# Tuning a nanobody against gamma-glutamylcyclotransferase

A glutamate stands out beside a patch of leucines and methionine on the target, a gamma-glutamylcyclotransferase from a Thermoleophilaceae bacterium. Every structure and outcome here is a computed view of the interface, not a laboratory result.

Target: MGKVRTRPSRLLREQHHVFGYASLVSDYAGEGVLARLRGYRRFFGVATDNTVAIPGYKMYLRRSDGVRPAVFVAFIDIDPDPHTAVNGLARAVDPAQLEALDSRERNYDRVDVSGEIDGVDGRVWTYRGSDEGRDRLRRGRAEGRAVVSRDYIEKVRAGYSQLGETEQRAFAESSDLDDLPVWDLERLNLPADAPAPREVAV

Starting nanobody: QVQLQESGGGLVQAGGSLRLSCAASAAISSFIRIGWYRQAPGKERAAAAAAYSDGSTSAADSVKGRFTISRDNAKNTVYLQMNSLKPEDTAVYYCAAVGYSGTVLQYWGQGTQVTVSS

In silico complex, binder last:
């Protein structure tokens, strides 16, 4: 006890961050640093198909009557827009945390944004809608079955409220988030040992 | 096809108690959520109380502290203990369950009438 401490082994590795631009901002509050991703804008771009039961994953019930609605539940995505920057929080991650995020983000692909971000140095990752996640929302829109969970969008807005008025304004100015109905949904998680994914009867 | 059968409804004076039962044709452990909805005359069906597979429960604010949900796994039965009943608790009470498996359906009972007289 009281011995000279050796350098932490983490100093021998490249520092990685994940940039959050939606619900991750709430998750990173108090831990993340303010950052800006240049040349992007926010929009609803991906969805979870609520008619497909996926083990270890979320499903939704309408709160008013407990019915499982045949809807696509939309989530925030980003795309290039050279005149706009997306504000958010970047948090340092270790390899296990990064792997956990990859598994959690079934609607997204991890992308390297290190050259496009202001406010943090080193390797910076974020999540952009996958082809499959984007196709689900396109189908949901075309069929009039795309909705946003109230709990989700309120969590996103609360995260930006905690960052203060300037960042709330920047969020509004970089987002197109008014084009889908907002529903009151109860989120449940299916156990990991549930049957393999398949389409439920409609 | 899961079947749910409610029983225990009836007429009771305000301040009284009733216990509703919901017998399921499948093990209670096969549901991620099982609980009770109610529909008063002229109103939309609304959640009353539910039990979840992780052992947690929920209840509507209007019945918190008065209604308690419980289960008996050996009998494949879920109970709603309703105490301190009020005339506004008058409704048809429906048992409802959500399964885990691939054809995930909401399963509903036929309903049981509860009438609370003043």
């Amino acid at each position: 006890m009281g011995k000279v401490r050796t350098r932490p082994s983490r100093l021998l590795r490249e520092q990685h961050h994940v940039f959050g631009y939606a619900s991750l901002v709430s998750d990173y509050a108090g831990e993340g640093v303010l950052a800006r991703l240049r040349g992007y804008r926010r929009f609803f771009g991906v969805a979870t198909d609520n008619t497909v039961a996926i083990p270890g994953y979320k499903m939704y019930l309408r709160r008013s009557d407990g019915v499982r609605p045949a809807v696509f539940v939309a989530f925030i995505d980003i795309d290039p827009d050279p005149h706009t920057a997306v504000n958010g929080l970047a948090r340092a991650v270790d390899p296990a945390q990064l792997e956990a995020l990859d598994s959690r983000e079934r609607n997204y692909d991890r992308v390297d944004v290190s050259g496009e971000i202001d406010g943090v140095d080193g390797r910076v990752w974020t999540y952009r809608g996958s082809d499959e996640g984007r196709d689900r929302l396109r189908r949901g829109r075309a069929e009039g079955r795309a909705v946003v969970s109230r709990d989700y969008i309120e969590k996103v807005r609360a995260g930006y409220s905690q960052l203060g008025e300037t960042e709330q304004r920047a969020f509004a100015e970089s987002s197109d988030l008014d084009d889908l109905p907002v529903w009151d949904l109860e989120r449940l998680n299916l156990p990991a040992d549930a049957p393999a994914p398949r389409e439920v009867a409609v | 096809q899961v079947q749910l059968q409610e029983s225990g409804g009836g007429l009771v004076q305000a301040g009284g108690s009733l216990r509703l039962s919901c017998a399921a044709s499948a093990a209670i452990s096969s549901f991620i959520r099982i609980g009770w909805y109610r529909q008063a005359p002229g109103k939309e069906r609304a959640a009353a109380a539910a039990a979840y597979s992780d052992g947690s429960t929920s209840a509507a604010d209007s019945v918190k502290g008065r209604f308690t949900i419980s289960r008996d796994n050996a009998k494949n039965t879920v109970y709603l203990q309703m105490n301190s009943l009020k005339p506004e608790d008058t409704a048809v009470y429906y048992c409802a369950a959500v399964g885990y498996s691939g054809t995930v359906l909401q399963y509903w009972g036929q309903g049981t009438q509860v009438t609370v007289s003043s």

Numbering runs sequentially along each chain, without an antibody scheme. Initially, the binder's Arg33 and Tyr52 engage that glutamate, Glu186. Its CDR3 spans the target's Met59, Leu61 and a proline-rich loop, while framework residues meet the target's Asp65 and Gly66. Each variant is compared with the best design so far, called the reference.

## 1. V104F

The binder's Val104, in CDR3, has no stable target contact. V104F is expected to improve binding greatly and becomes the reference.

Phe104 reaches the target's Met59, Leu61 and Arg68, probably covering greasy surface that valine is too short to reach. The binder also shifts, bringing CDR1 against the target's Pro197 and Val200.

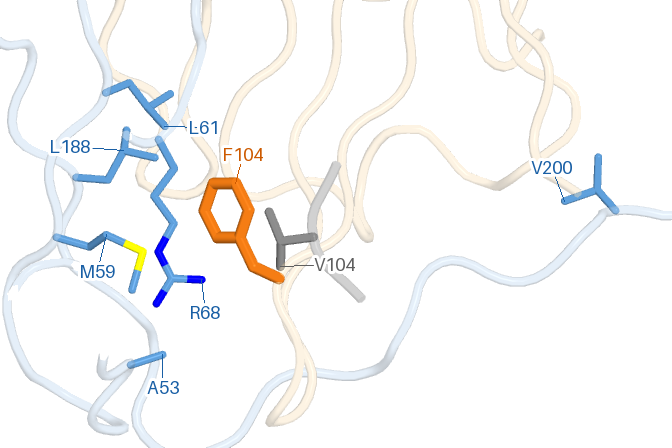
V104F near target Met59, Leu61 and Arg68, with the old side chain gray, the new one orange and target residues blue. Throughout, dashed lines are the polar contacts of just the one model drawn; the text goes by what most predictions agree on, which may be fewer bonds.

## 2. R33K+Y100K

Arg33 in CDR1 forms a salt bridge with the target's Glu186, and Tyr100 in CDR3 touches its Ala53, Leu190 and Pro191. The model suggests that R33K+Y100K leaves affinity far lower.

No reliable placement emerges. Lysine seems ill suited to Tyr100's nonpolar surroundings, though either substitution could contribute.

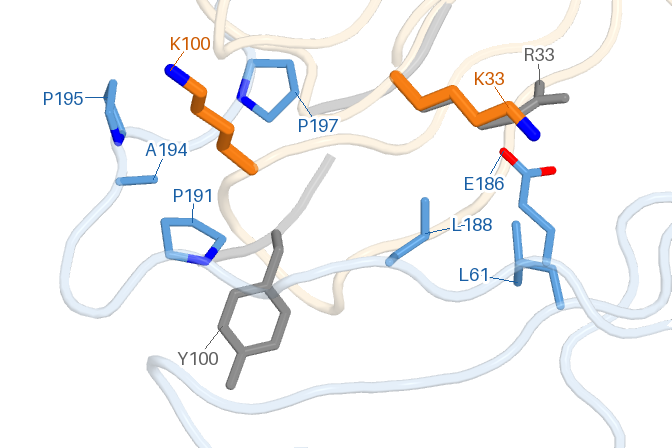
R33K+Y100K overlaid on the earlier pose, near target Glu186, Leu188 and Pro191.

## 3. Q106L

Gln106 in CDR3 hydrogen-bonds to the backbone of the target's Gly66. Q106L may render the binder much less potent, according to the prediction.

The binding mode becomes uncertain. Leucine's side chain cannot make that bond, which may matter in this particular arrangement.

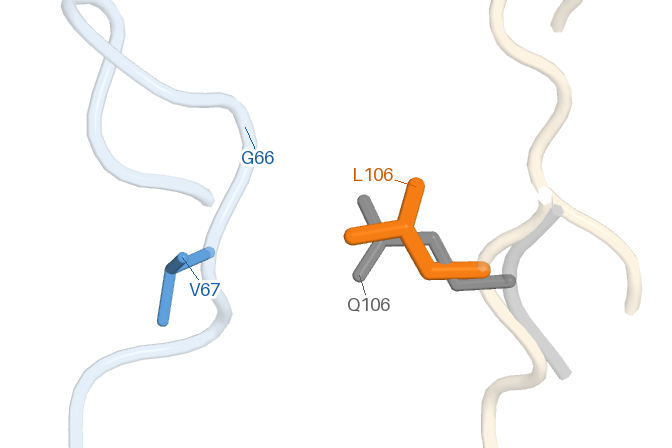
Q106L overlaid on the earlier pose, beside target Gly66 and Val67.

## 4. F31Y

Phe31 in CDR1 rests against the target's Pro197. Under F31Y, the modelled interface becomes weaker.

Tyr31 finds no lasting partner, and the binder's Ser25 and Ser30 lose their contacts with the target's Val200 and Pro197. The added hydroxyl may unsettle this edge of the interface.

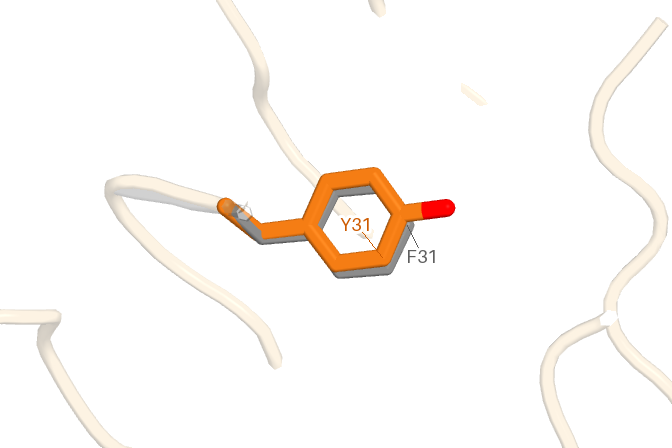
F31Y with the old binder overlaid on the new pose and no target residue near enough to draw.

## 5. Y100I

Tyr100 lies against the target's Ala53, Leu190 and Pro191. With Y100I, the binder's predicted hold loosens.

Ile100 keeps only Pro191. Hydrophobicity alone seems insufficient here, since a small branched chain cannot cover what a broad ring does.

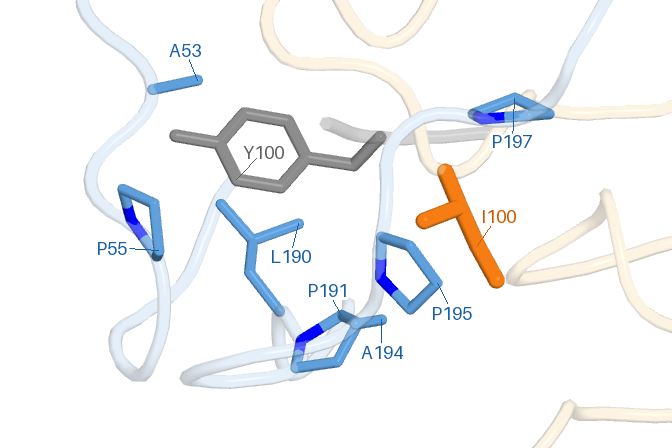
Y100I among target Ala53, Leu190 and Pro191.

## 6. A26D+F31E+F104W

Ala26 and Phe31 in CDR1 touch the target's Pro197, while Phe104 covers its Met59, Leu61 and Arg68. A26D+F31E+F104W is expected to weaken binding severely.

The model cannot settle on a complex. Acids beside proline or an oversized ring at 104 could each be responsible.

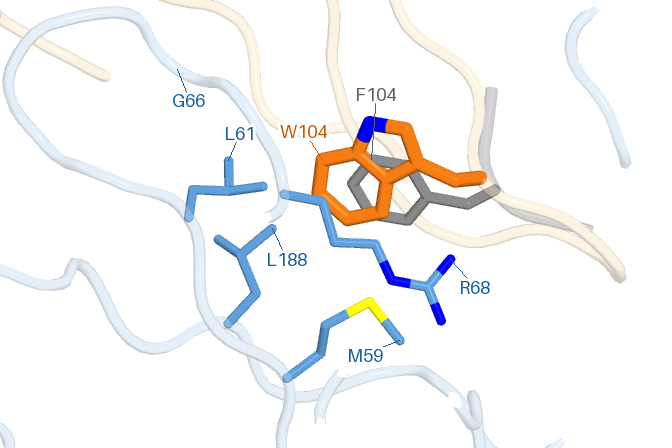
F104W overlaid on the earlier pose, near target Met59, Leu61 and Arg68.

## 7. S101R+F104V

Ser101 in CDR3 touches the target's Ala196, and Phe104 sits on the Met59 patch. The model suggests that S101R+F104V lowers affinity.

Arg101 gains a salt bridge with the target's Asp193, but Val104 makes no steady contact, and the binder shifts, losing several CDR1 contacts. The new charge pair apparently cannot replace the ring.

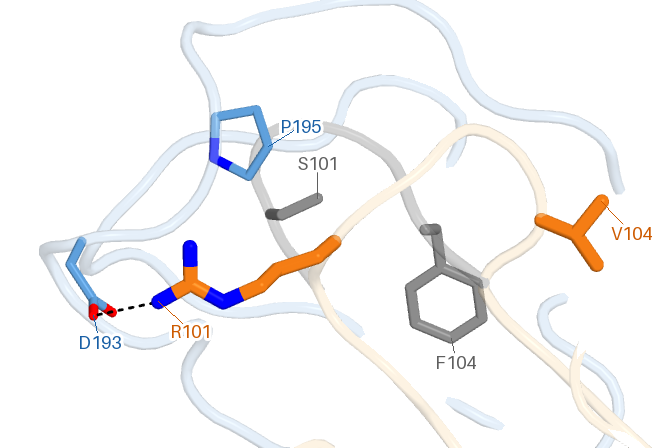
S101R+F104V near target Asp193 and Pro195, with the old binder overlaid on the new pose.

## 8. A26N+Y100N+Q106T

Ala26 meets the target's Pro197, Tyr100 its Ala53, Leu190 and Pro191, and Gln106 its Gly66 backbone. A26N+Y100N+Q106T may render the binder far less potent, by the model's estimate.

No convincing arrangement remains. Losing the ring at 100 is a plausible cause, though the other substitutions may share the blame.

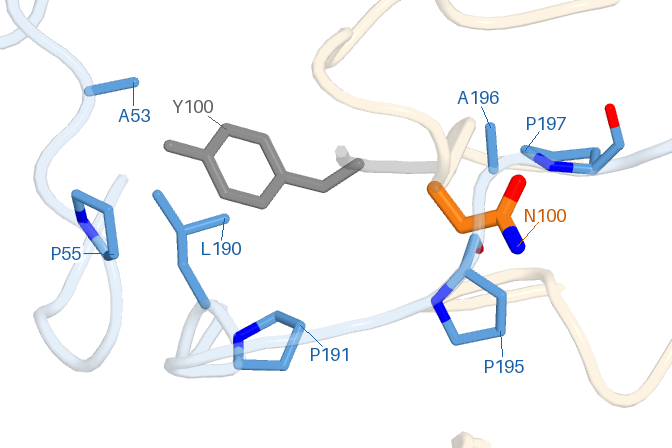
Y100N overlaid on the earlier pose, near target Ala53, Leu190 and Pro191.

## 9. F104E+Y107L

Phe104 contacts the target's Met59, Leu61 and Arg68, whereas Tyr107, also in CDR3, only grazes its Pro197. Under F104E+Y107L, the computed interface becomes much weaker.

The binder's position is unresolved. Despite nearby Arg68, this patch probably prefers hydrocarbon to an acid, although Y107L could also contribute.

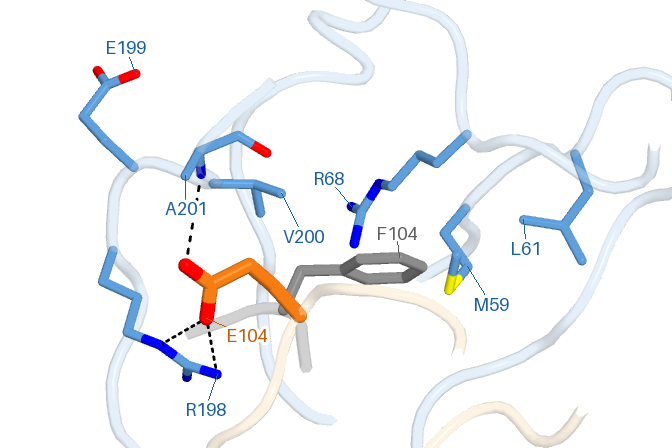
F104E near target Met59, Leu61 and Arg68.

## 10. S30T+F104L

Ser30 in CDR1 touches the target's Pro197, and Phe104 occupies the Met59 patch. With S30T+F104L, the predicted hold tightens, and this variant becomes the reference.

Leu104 retains Met59 and Arg68, while Thr30 has no consistent contact. The binder shifts, giving up several CDR1 contacts as its framework Tyr37 gains a hydrogen bond to the target's Gly66 backbone and its Tyr100 reaches Ala194. This reseating may explain the gain, which neither substitution can claim alone.

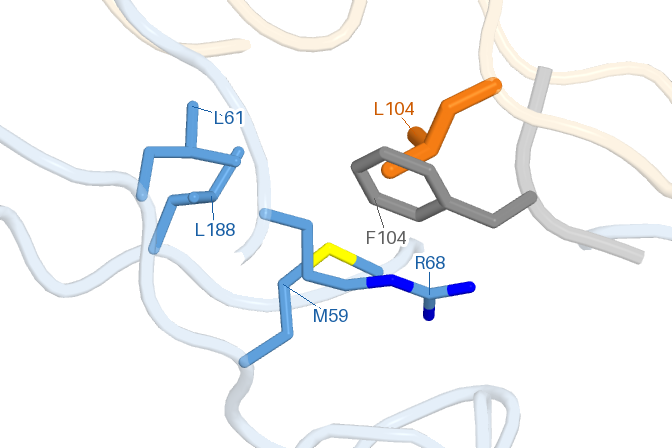
F104L near target Met59, Leu61 and Arg68.

## 11. S58K+S101W+G102E

Ser58 in CDR2 skims the target's Glu186. Ser101 and Gly102 in CDR3 now hydrogen-bond through their backbones to its Arg198. S58K+S101W+G102E is expected to weaken binding sharply.

Lys58 pairs with Glu186 and Trp101 spreads along the proline-rich loop, but Glu102 hardly reaches the target's Arg68. The binder moves and the Arg198 bonds disappear, suggesting that extra contacts can come at the cost of a better fit.

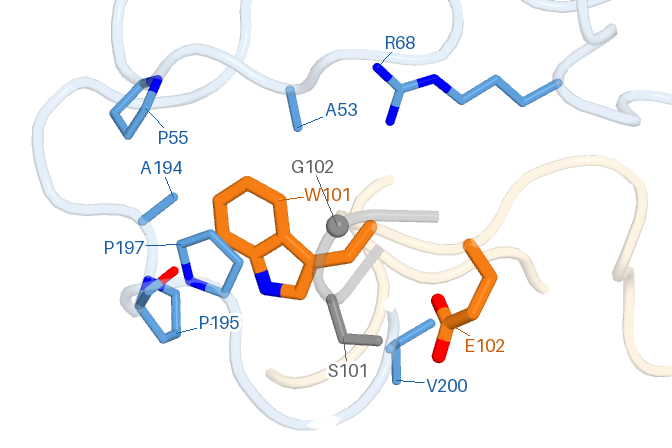
S101W+G102E near target Arg68, Pro195 and Pro197, with the old binder overlaid on the new pose.

## 12. Y52F+S101L

Tyr52 in CDR2 hydrogen-bonds to the target's Glu186 and touches its Leu188, while Ser101 bonds to its Arg198. The model suggests that Y52F+S101L leaves affinity much lower.

Phe52 keeps its neighbors but lacks the bonding hydroxyl. Leu101 meets the target's Ala196, and CDR3 loses its bonds to Pro195 and Arg198. Either loss could underlie the decline.

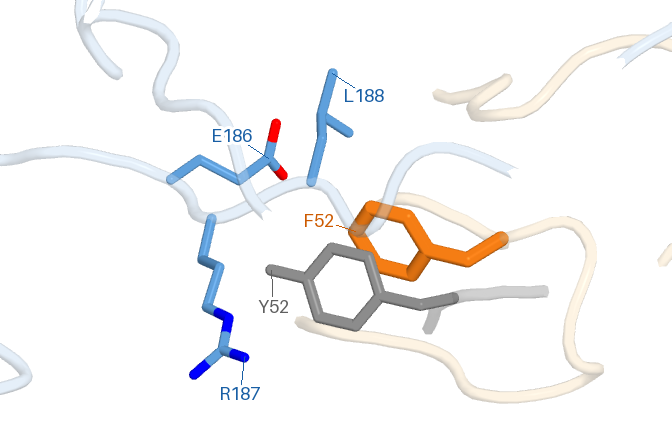
Y52F beside target Glu186, Arg187 and Leu188.

## 13. G99E+L104F+Q106L

Gly99 in CDR3 has no regular partner, Leu104 touches the target's Met59 and Arg68, and Gln106 now bonds to its Asp65 backbone. G99E+L104F+Q106L may render the binder more potent in the model's view, and becomes the reference.

Phe104 extends to the target's Ala53 and Leu190, plausibly filling the patch better. Leu106 lies against Gly66, and Glu99 shows no stable contact. Q106L alone was strongly disfavored earlier, so its effect seems to depend on context. The contacts do not reveal each substitution's share.

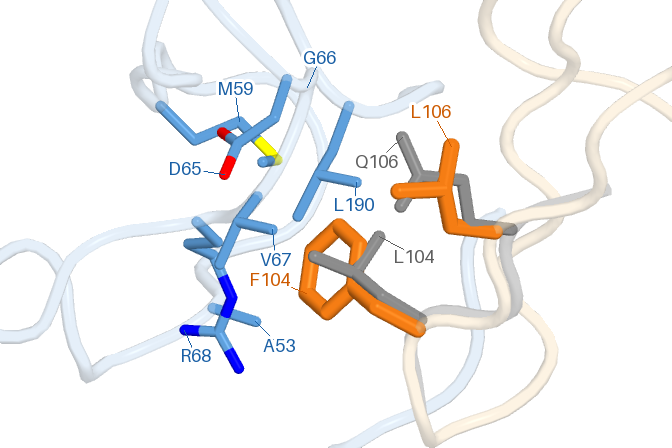
L104F+Q106L near target Ala53, Met59, Gly66, Arg68 and Leu190.

## 14. G102F+F104D

Gly102 shares a backbone hydrogen bond with the target's Arg198, and Phe104 contacts its Ala53, Met59, Arg68 and Leu190. Under G102F+F104D, the predicted interface becomes far weaker.

No trustworthy complex is found. Aspartate likely suits the greasy patch poorly, and replacing glycine may distort the CDR3 backbone.

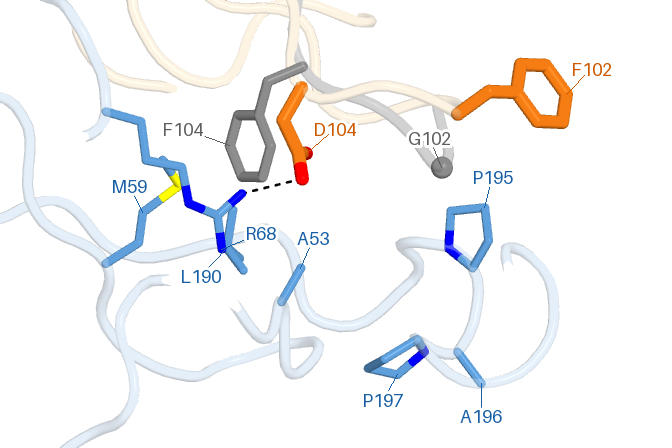
G102F+F104D near target Met59, Arg68, Leu190 and Pro197.

## 15. R33K+S53W+Y100I

Arg33 pairs with the target's Glu186, and Ser53 in CDR2 brushes its Pro191. Tyr100 covers the target's Ala53, Leu190, Ala194 and Pro195, bonding to the Pro195 backbone. With R33K+S53W+Y100I, the modelled hold loosens drastically.

Lys33 preserves the salt bridge, and Trp53 reaches the target's Asn189, Leu190 and Pro191. Ile100, however, makes only glancing contact. Since Y100I was also unfavorable alone, it probably explains part of the loss.

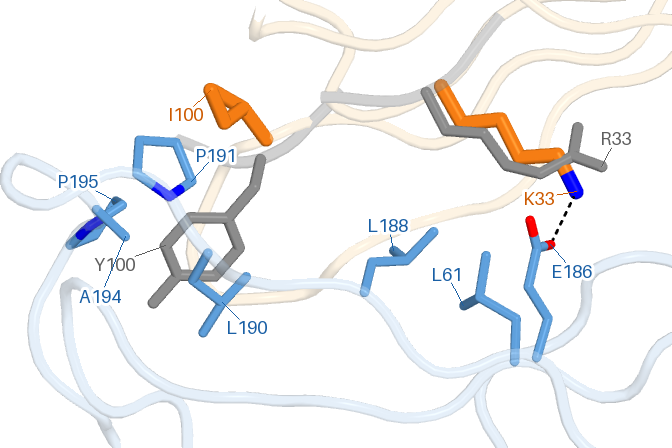
R33K+Y100I near target Glu186, Leu190 and Pro195.

## 16. I32A+L106G

Ile32 in CDR1 rests against the target's Leu188 and Pro191, and Leu106 against its Gly66. I32A+L106G is expected to weaken binding greatly.

The model no longer places the binder with confidence. Both substitutions remove nonpolar bulk, perhaps leaving gaps on either side of the interface.

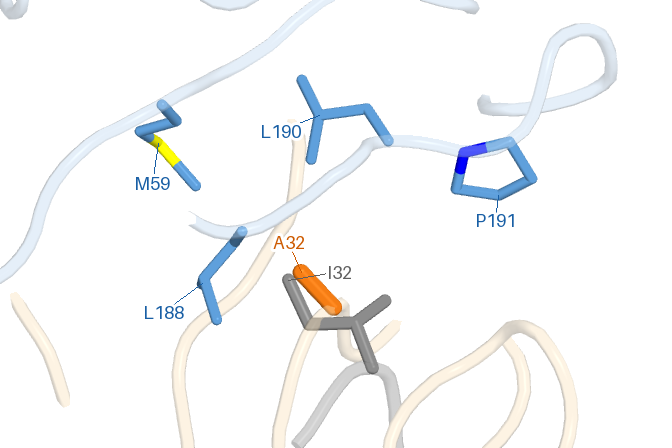
I32A near target Leu188, Leu190 and Pro191.

## The resulting design

Variant 13 is the best overall, carrying S30T+G99E+V104F+Q106L relative to the start. Its interface is confidently modelled, and it is predicted to bind far better than the starting nanobody.

Final nanobody: QVQLQESGGGLVQAGGSLRLSCAASAAISTFIRIGWYRQAPGKERAAAAAAYSDGSTSAADSVKGRFTISRDNAKNTVYLQMNSLKPEDTAVYYCAAVEYSGTFLLYWGQGTQVTVSS

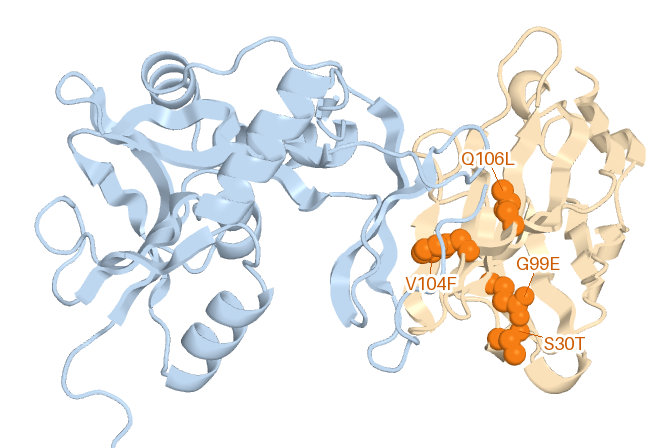
The whole final complex, with the target pale blue, the binder pale orange and side chains that differ from the start as orange spheres.

## What this target wants

The predictions most clearly favor a sizable hydrophobic side chain, phenylalanine or leucine, at binder position 104 against the target's Met59 and Arg68. They also favor tyrosine at 100, broad enough to span the target's Ala53, Leu190 and Pro195.

Other preferences rest on combined substitutions and are less certain. The favored designs keep Arg33 and Tyr52 bonded to the target's Glu186, Ile32 against its Leu188, and small Ser101 and Gly102 along its Arg198. Framework Tyr37 and Trp108 meet the target loop around Asp65, where leucine at binder position 106 suits only some contexts.

The predictions argue against acids at 104, smaller or charged residues at 100, and bulk at 101 or 102. A new salt bridge or large aromatic contact is unlikely to pay if the existing fit is lost along the way.